# A nanobody against the acidic strand and helix of ribosomal protein S6

A lone tryptophan follows a run of acidic residues along one strand of the 30S ribosomal protein S6 from Kallipyga. This strand and a neighboring helix form the site for a 114-residue nanobody. All structures and effects on binding described here are computed, and none comes from a laboratory test.

Target sequence: MNQYEMVVILRADVEEEDRKKVLNRLIDAIDETGKVLDLDEWGNRKLAYPIDFKKDGYYVVLTYEAEPETVQEVERRARILDNILRYLTVKKEA

Starting nanobody: QVQLQESGGGLVQAGGSLRLSCAASGSVSGINGMGWYRQAPGKQREFVAISNSGDDYYAGSVKGRFTISRDNAKNTVYLQMNSLEPEDTAVYYCNVKVGYVHYWGQGTQVTVSA

This is the structural model for those sequences.
């Protein structure tokens, strides 16, 4: 397994309950064959440029261990979730 | 600036329960997140549970067995651990977030015997 860091930017205007659902769907995908190492909610921050007319996003950083196919599934879920504006996954070097 | 005092660890038989506590003191104004992590020998520290302003998140391996709770008046976070299994054996660390700064406890040992 490799270690990954995923930055997820959600719509800032999403209710806490809906944000919880989004994050749990990503955690569930990871937990099927991998392990979440850290979940760090940075909260609302200004975007470098507007996305969908929004100037703010809700930033979360997920750190996890997974096989490459699990990373693909996590990103597939992130791509289809309406409340996610942007995501980026980086493989961490040992 | 923030001091964390963990308690409640120990040795317990499989199927048993423990309750961990972590009290924060010092510059505790503006705590916006409290949580628990654990590290078994030879493994990476892993997420167990986090409680942020009304939202609780759990690692899949502990869902339904562990419950995180907070007493905001005392700046204290708890972890109720039920149906403990030998795989839960680890040092459990409290984490407290004030602004963007994370504070970590010294850890408390939890050992679950078969």
């Amino acid at each position: 397994m490799n270690q990954y860091e995923m930055v997820v930017i959600l719509r800032a205007d999403v209710e806490e309950e809906d944000r919880k659902k989004v994050l749990n769907r990503l955690i569930d995908a990871i937990d099927e064959t991998g392990k979440v190492l850290d979940l760090d909610e940075w909260g609302n921050r200004k975007l470098a440029y507007p996305i969908d007319f929004k100037k703010d996003g809700y930033y979360v950083v997920l750190t996890y261990e997974a096989e490459p196919e699990t990373v693909q599934e996590v990103e597939r879920r992130a791509r289809i979730l309406d409340n996610i504006l942007r995501y980026l996954t980086v493989k961490k070097e040992a | 600036q923030v001091q964390l005092q963990e308690s409640g660890g120990g040795l317990v038989q499989a199927g048993g329960s423990l309750r961990l506590s972590c009290a924060a003191s010092g510059s505790v104004s503006g705590i916006n997140g409290m949580g628990w992590y654990r590290q078994a020998p030879g493994k990476q520290r892993e997420f167990v549970a986090i409680s942020n302003s009304g939202d609780d998140y759990y690692a899949g391996s502990v869902k339904g067995r562990f419950t995180i709770s907070r007493d905001n008046a005392k700046n204290t976070v708890y972890l109720q651990m039920n149906s403990l299994e030998p795989e839960d054996t680890a040092v459990y660390y409290c984490n407290v977030k004030v602004g963007y700064v994370h504070y970590w406890g010294q850890g408390t040992q939890v050992t679950v015997s078969a």

Residues are numbered sequentially along each chain, without an antibody numbering scheme. The nanobody's framework lies against the target's strand, CDR2 reaches toward the helix, and CDR3 meets the target's D40, E41 and W42. Every swap is in the nanobody, and each variant is built on, and compared with, the best design so far.

## CDR3 and the acidic strand

The first swap, H102K, replaces a CDR3 histidine that hydrogen-bonds to the target's D40. The calculation favors this variant, and it is carried forward. Lysine packs against D40 and forms salt bridges with both it and the target's D38. A longer side chain with a full positive charge probably suits these paired carboxylates better than a largely neutral histidine.

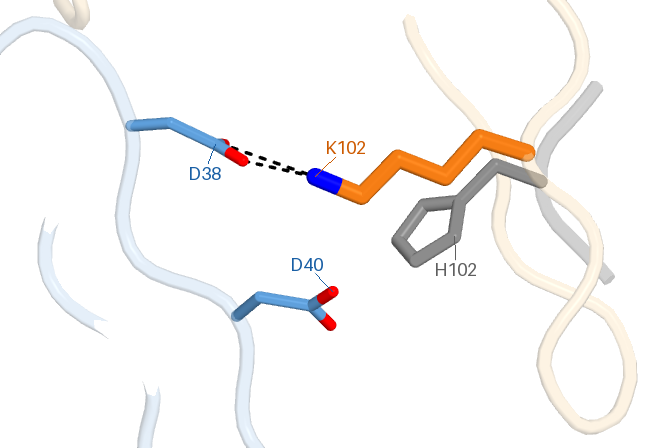
H102K beside the target's D38 and D40, with the old side chain in gray, the new one in orange and target residues in blue. These views use one predicted model apiece and draw its polar contacts as dashes; only those that persist from model to model count as bonds in the text.

## CDR2 and the neighboring loops

N52T alters a CDR2 asparagine that hydrogen-bonds to the target's E41. The variant is inferior by the score and is dropped. Threonine keeps the bond and adds packing against E41, so the contacts do not explain the loss.

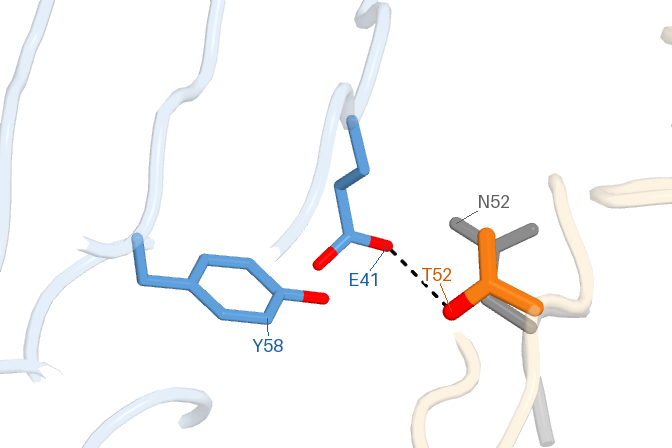
N52T with the target's E41 and Y58.

In S53G + Y57P + Y100N, the serine only grazes the target's E16. The binder's Y57 lies across the target's K20, L23, N24, I27 and L39, while its Y100 packs on the target's W42 and hydrogen-bonds to R45. The combination is expected to reduce affinity greatly. Proline retains only L39, asparagine keeps W42 but loses R45, and the salt bridge from the binder's D55 to the target's R19 disappears. Lost coverage of the helix is a plausible cause, though no swap is tested alone.

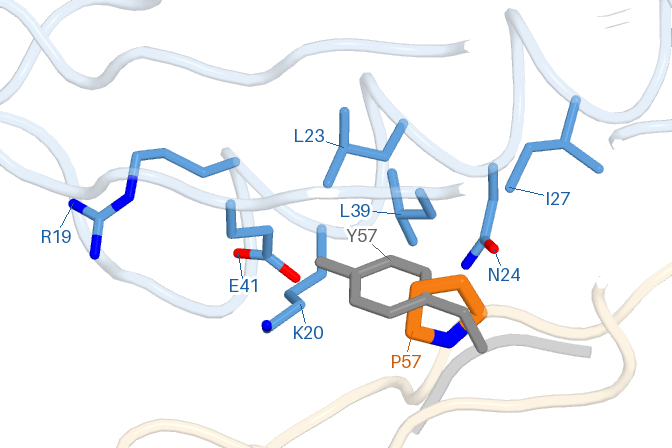
Y57P among the target's K20, L23, N24, I27 and L39.

N32R changes a CDR1 residue that has no steady contact with the target. The score is essentially unchanged, so the swap is not kept. Arginine packs on the target's W42, makes a salt bridge with D40 and bonds to the backbone of E41, but the binder's K97 loses those same two polar contacts. One cation appears simply to displace another.

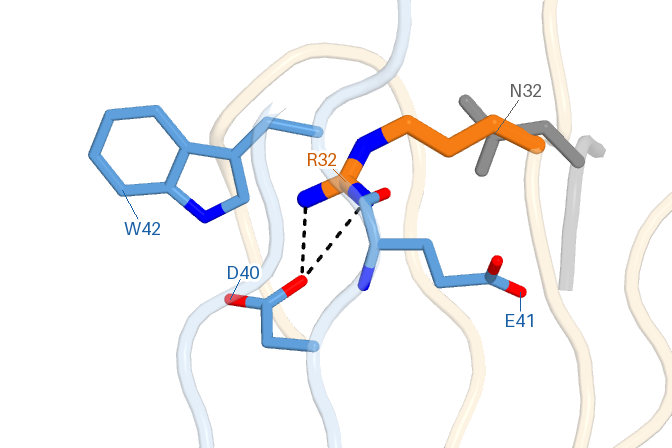
N32R beside the target's D40, E41 and W42.

D56F + Y58H changes two CDR2 residues that lightly brush the target's K20 and I27, respectively. The calculation strongly disfavors the pair. The new side chains are just as peripheral, leaving no explanation in the contacts; an effect on the shape of the loop is possible.

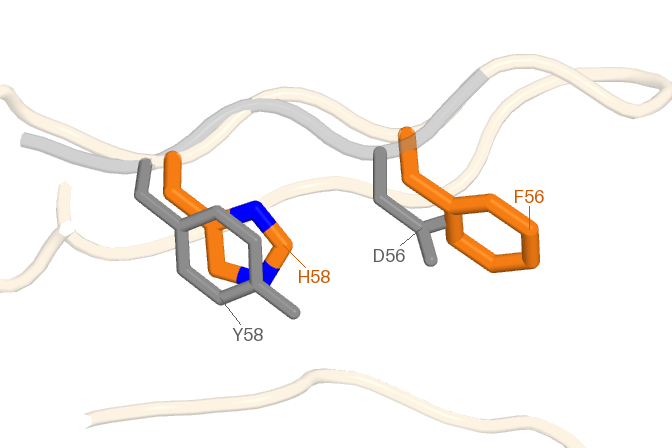
The binder's D56F and Y58H, with no target residue close enough to be drawn.

N52T + S53R + K102H involves the hydrogen bond to the target's E41, the slight contact with E16, and the salt bridges to D38 and D40. This variant is far inferior by the score. Threonine now only packs on E41, arginine rests on the target's G43, and histidine offers just a hydrogen bond to D40. Threonine at 52 and histidine at 102 have each fared worse in single comparisons, so the loss need not come from the arginine.

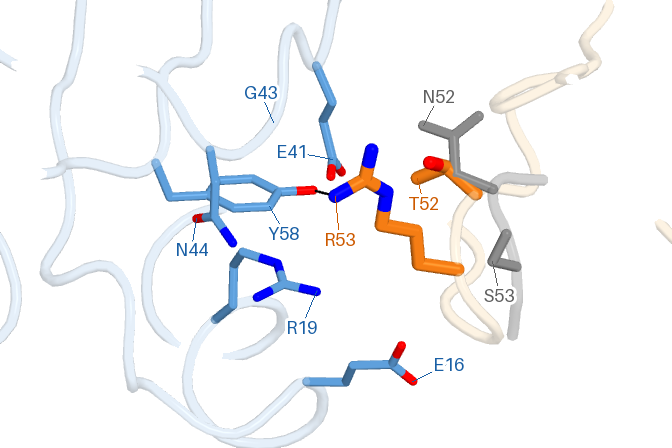
N52T and S53R near the target's E16, E41 and G43.

## The helix face and the strand beside it

Y57L + K102R replaces the tyrosine spanning the target's helix and L39, along with the lysine bridging its D38 and D40. A large gain in affinity is expected, and this becomes the best design so far. Leucine packs on the target's K20 and L23, arginine keeps both salt bridges, and the binder's Y37 gains a hydrogen bond to the backbone of the target's L39. A compact aliphatic group may fit the helix more easily, and arginine's broad guanidinium may engage two carboxylates better, but the credit cannot be divided.

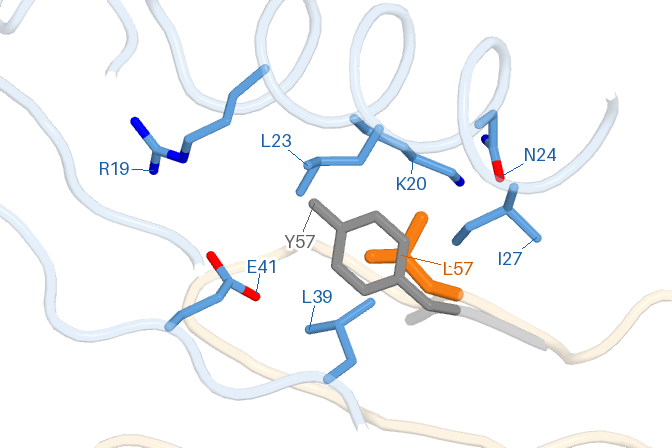
Y57L facing the target's K20, L23, I27 and L39.

G54N + Y100L changes a glycine at the margin of the target's E16 and the tyrosine resting on its W42. The calculation shows no real preference, and the pair is set aside. Asparagine remains marginal, and leucine leaves W42 and merely grazes the target's R45. Meanwhile the binder's S53 bonds to the target's E16 and its D55 packs on K20. Either these gains compensate, or the tryptophan contact contributes little.

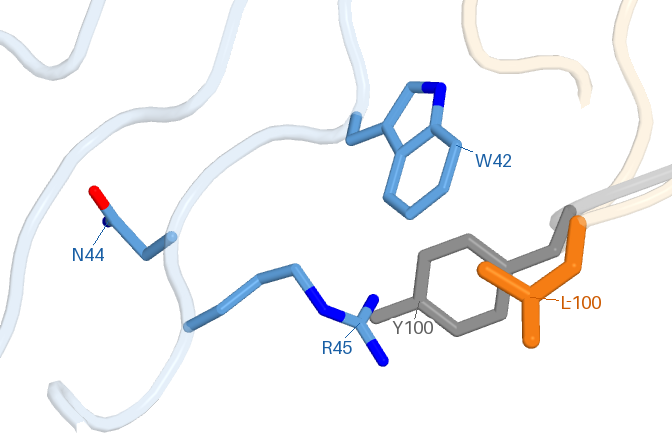
Y100L near the target's W42, N44 and R45.

L57M + Y58H + R102V alters the leucine on the target's K20 and L23, the tyrosine skimming I27, and the arginine paired with D38 and D40. By the score, the result is much inferior. No reliable pose emerges, so new contacts cannot be read. Valine cannot form salt bridges, which is one likely contribution.

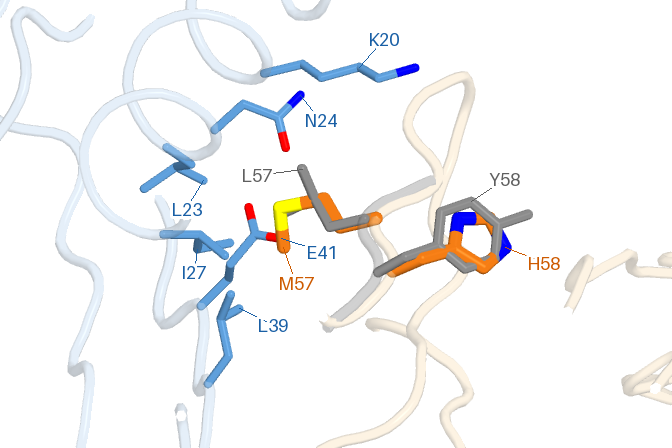
L57M and Y58H, laid onto the earlier design's pose, with the target's K20, L23 and I27.

In D55A + Y100F + R102H, the aspartate forms a salt bridge with the target's R19 but also sits near the like-charged E41. The tyrosine packs on the target's W42, and the arginine bridges D38 and D40. Affinity is expected to fall sharply. Phenylalanine preserves the W42 contact, whereas alanine hardly reaches the target and histidine keeps only a hydrogen bond to D40. The lost salt bridges probably outweigh any relief from repulsion.

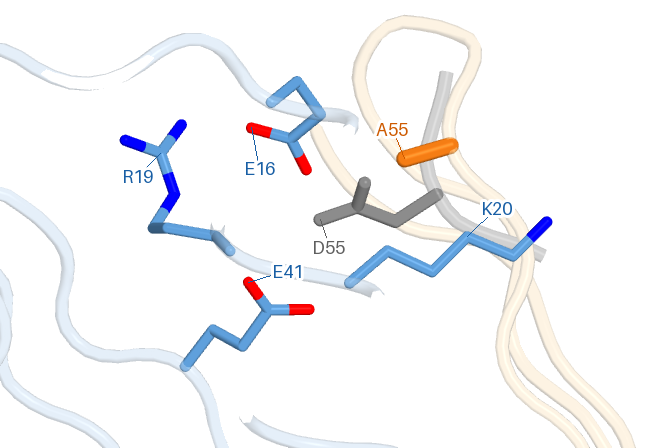
D55A with the target's E16, R19, K20 and E41.

L57Y + R102E swaps the leucine on the target's K20 and L23 and the arginine at its D38 and D40. The variant is heavily disfavored by the calculation and has no dependable pose. Glutamate would face two negative charges, making repulsion a likely factor, although the swaps also undo the earlier, favored pairing of leucine and arginine.

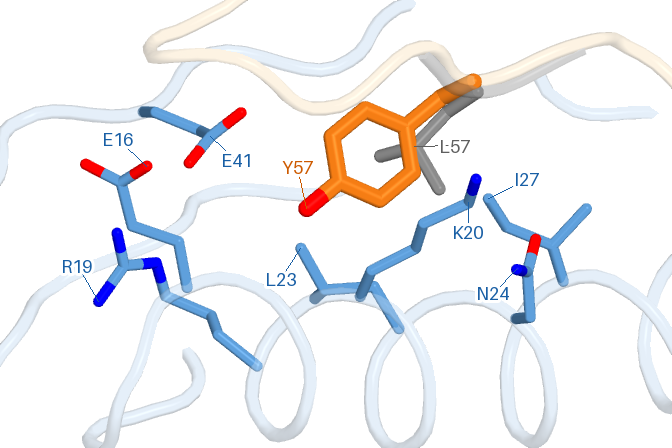
L57Y, laid onto the earlier design's pose, near the target's K20, L23, N24 and I27.

Y58K acts alone on the binder tyrosine that just reaches the target's I27. It is expected to reduce affinity. Lysine makes equally little contact, so the interface offers no clear reason. The tyrosine may instead support the nanobody's own structure.

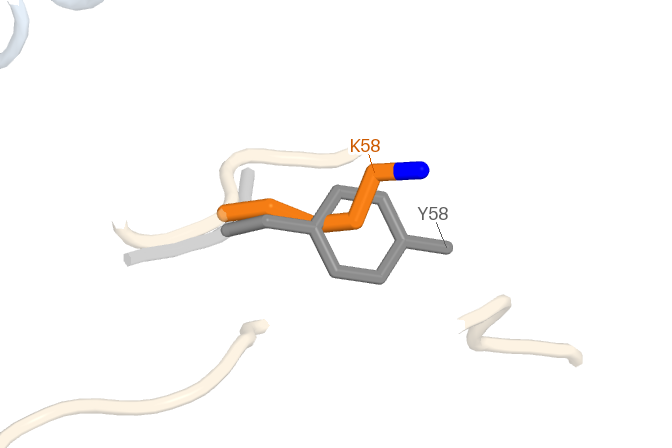
The binder's Y58K, with no target residue near enough to be drawn.

S53N + L57K + Y58Q changes two residues on the fringes of the target's E16 and I27, plus the leucine against K20 and L23. The score marks it as far inferior, and its placement on the target is uncertain. Lysine would bring a positive charge beside both the target's K20 and the nonpolar L23, a plausible mismatch, though the other swaps may share responsibility.

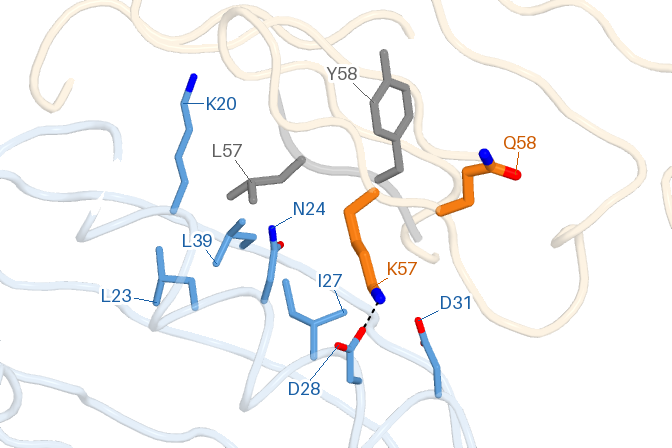
L57K and Y58Q beside the target's K20, L23, N24 and I27.

## Around the target's D40 and E41

N52S shortens the side chain that hydrogen-bonds to the target's E41. Little change in affinity is expected, and asparagine stays. Serine keeps the bond. Since threonine also kept it yet fared worse, shape may matter here, with a branch next to the backbone fitting poorly.

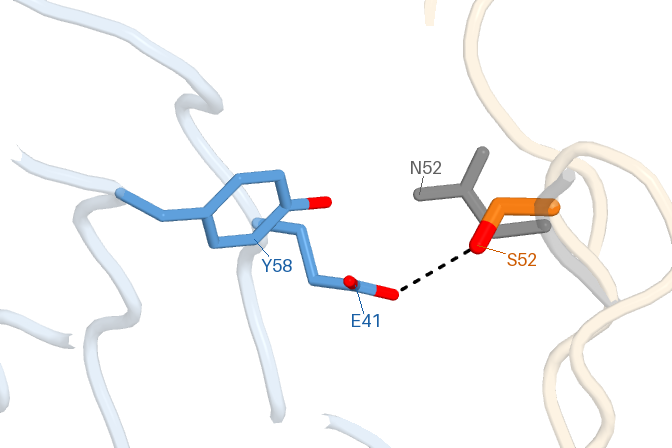
N52S with the target's E41 and Y58.

R102L replaces only the arginine that bridges the target's D38 and D40. The calculation disfavors it by a wide margin. Leucine finds no steady contact, and the binder's Y100 shifts from the target's W42 to R45. This single swap is the clearest evidence that the acidic pair calls for a positive partner.

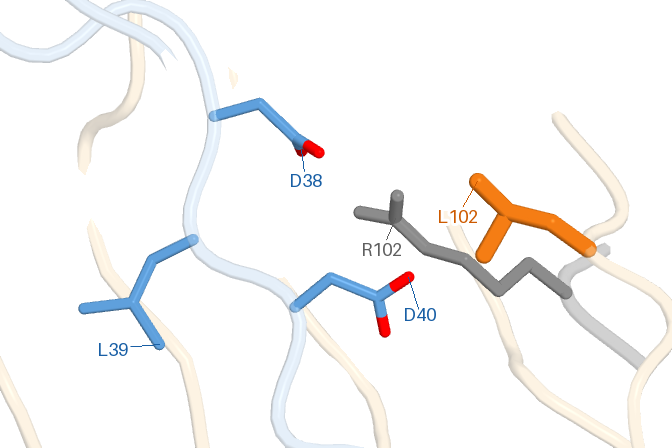
R102L opposite the target's D38, L39 and D40.

N52Y + K97H alters the asparagine bonded to the target's E41 and the CDR3 lysine that engages D40 and the backbone of E41. A large reduction in affinity is expected, and no trustworthy pose is found. Tyrosine may be too bulky, and histidine would probably give up the salt bridge, but the two effects cannot be separated.

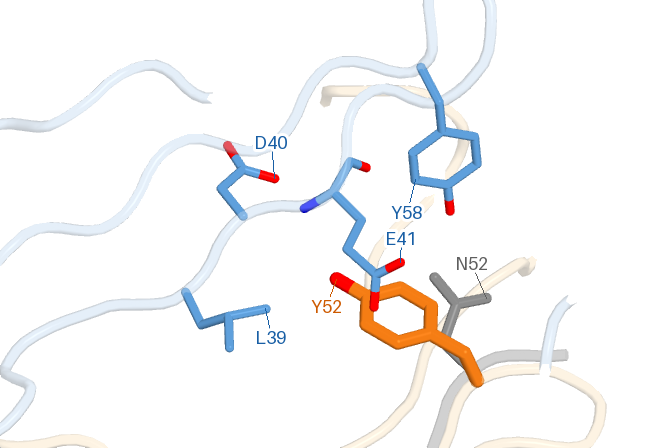
N52Y, laid onto the earlier design's pose, with the target's L39, D40, E41 and Y58.

I50N + S53R + D55H changes residues that lightly touch the target's L39 and E16, together with the aspartate lying between its R19 and E41. The variant is superior by the score, and all three swaps are kept. Asparagine packs on L39 and hydrogen-bonds to E41, while arginine stays peripheral. Histidine gives up the salt bridge but bonds to the target's E16 and E41 and packs on R19, K20 and E41. The binder's L57 also reaches the target's I27. Replacing a repelling carboxylate with hydrogen-bond donors plausibly helps, though the gain belongs to the set.

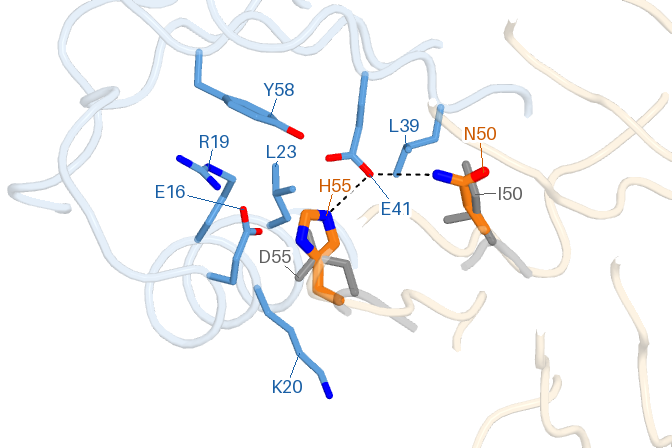
I50N and D55H among the target's E16, R19, K20, L39 and E41.

## The assembled interface

The best design overall carries I50N + S53R + D55H + Y57L + H102R relative to the start. It is expected to bind much more tightly than the starting nanobody, and its interface is predicted with confidence.

Final nanobody: QVQLQESGGGLVQAGGSLRLSCAASGSVSGINGMGWYRQAPGKQREFVANSNRGHDLYAGSVKGRFTISRDNAKNTVYLQMNSLEPEDTAVYYCNVKVGYVRYWGQGTQVTVSA

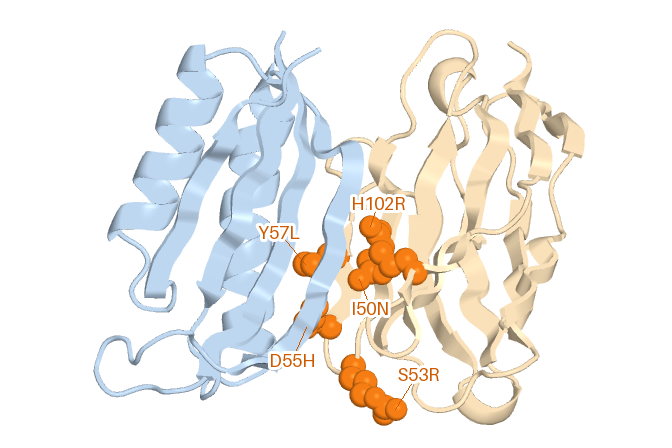
The final complex, with the target in pale blue, the binder in pale orange and the side chains that differ from the start as orange spheres.

## What the target wants from a binder

Above all, the predictions favor a long cation, arginine or lysine, at binder position 102, facing the target's D38 and D40. The binder's K97 also pairs with D40, and a further arginine at 32 adds no evident benefit.

Around the target's E41, the favored design places hydrogen-bond donors: asparagine at 50 and histidine at 55, with asparagine or serine accepted at 52. Leucine at 57 covers the target's K20, L23, I27 and L39. The choices at 50, 55 and 57 are supported only in combination. An aromatic residue at 100 packs on the target's W42 but may be dispensable.

The framework supplies contacts that no swap tests. The binder's F47 pairs with the backbone of the target's V36 and L37, its Y37 bonds to D38, and its E46 and K63 form salt bridges with the target's K35 and D28, respectively.

The predictions argue against uncharged or acidic residues at 102, threonine at 52, and replacing the binder's Y58, despite its slight contact. Proline, methionine or lysine at 57, tyrosine at 52 and histidine at 97 appear only in strongly disfavored combinations and warrant caution.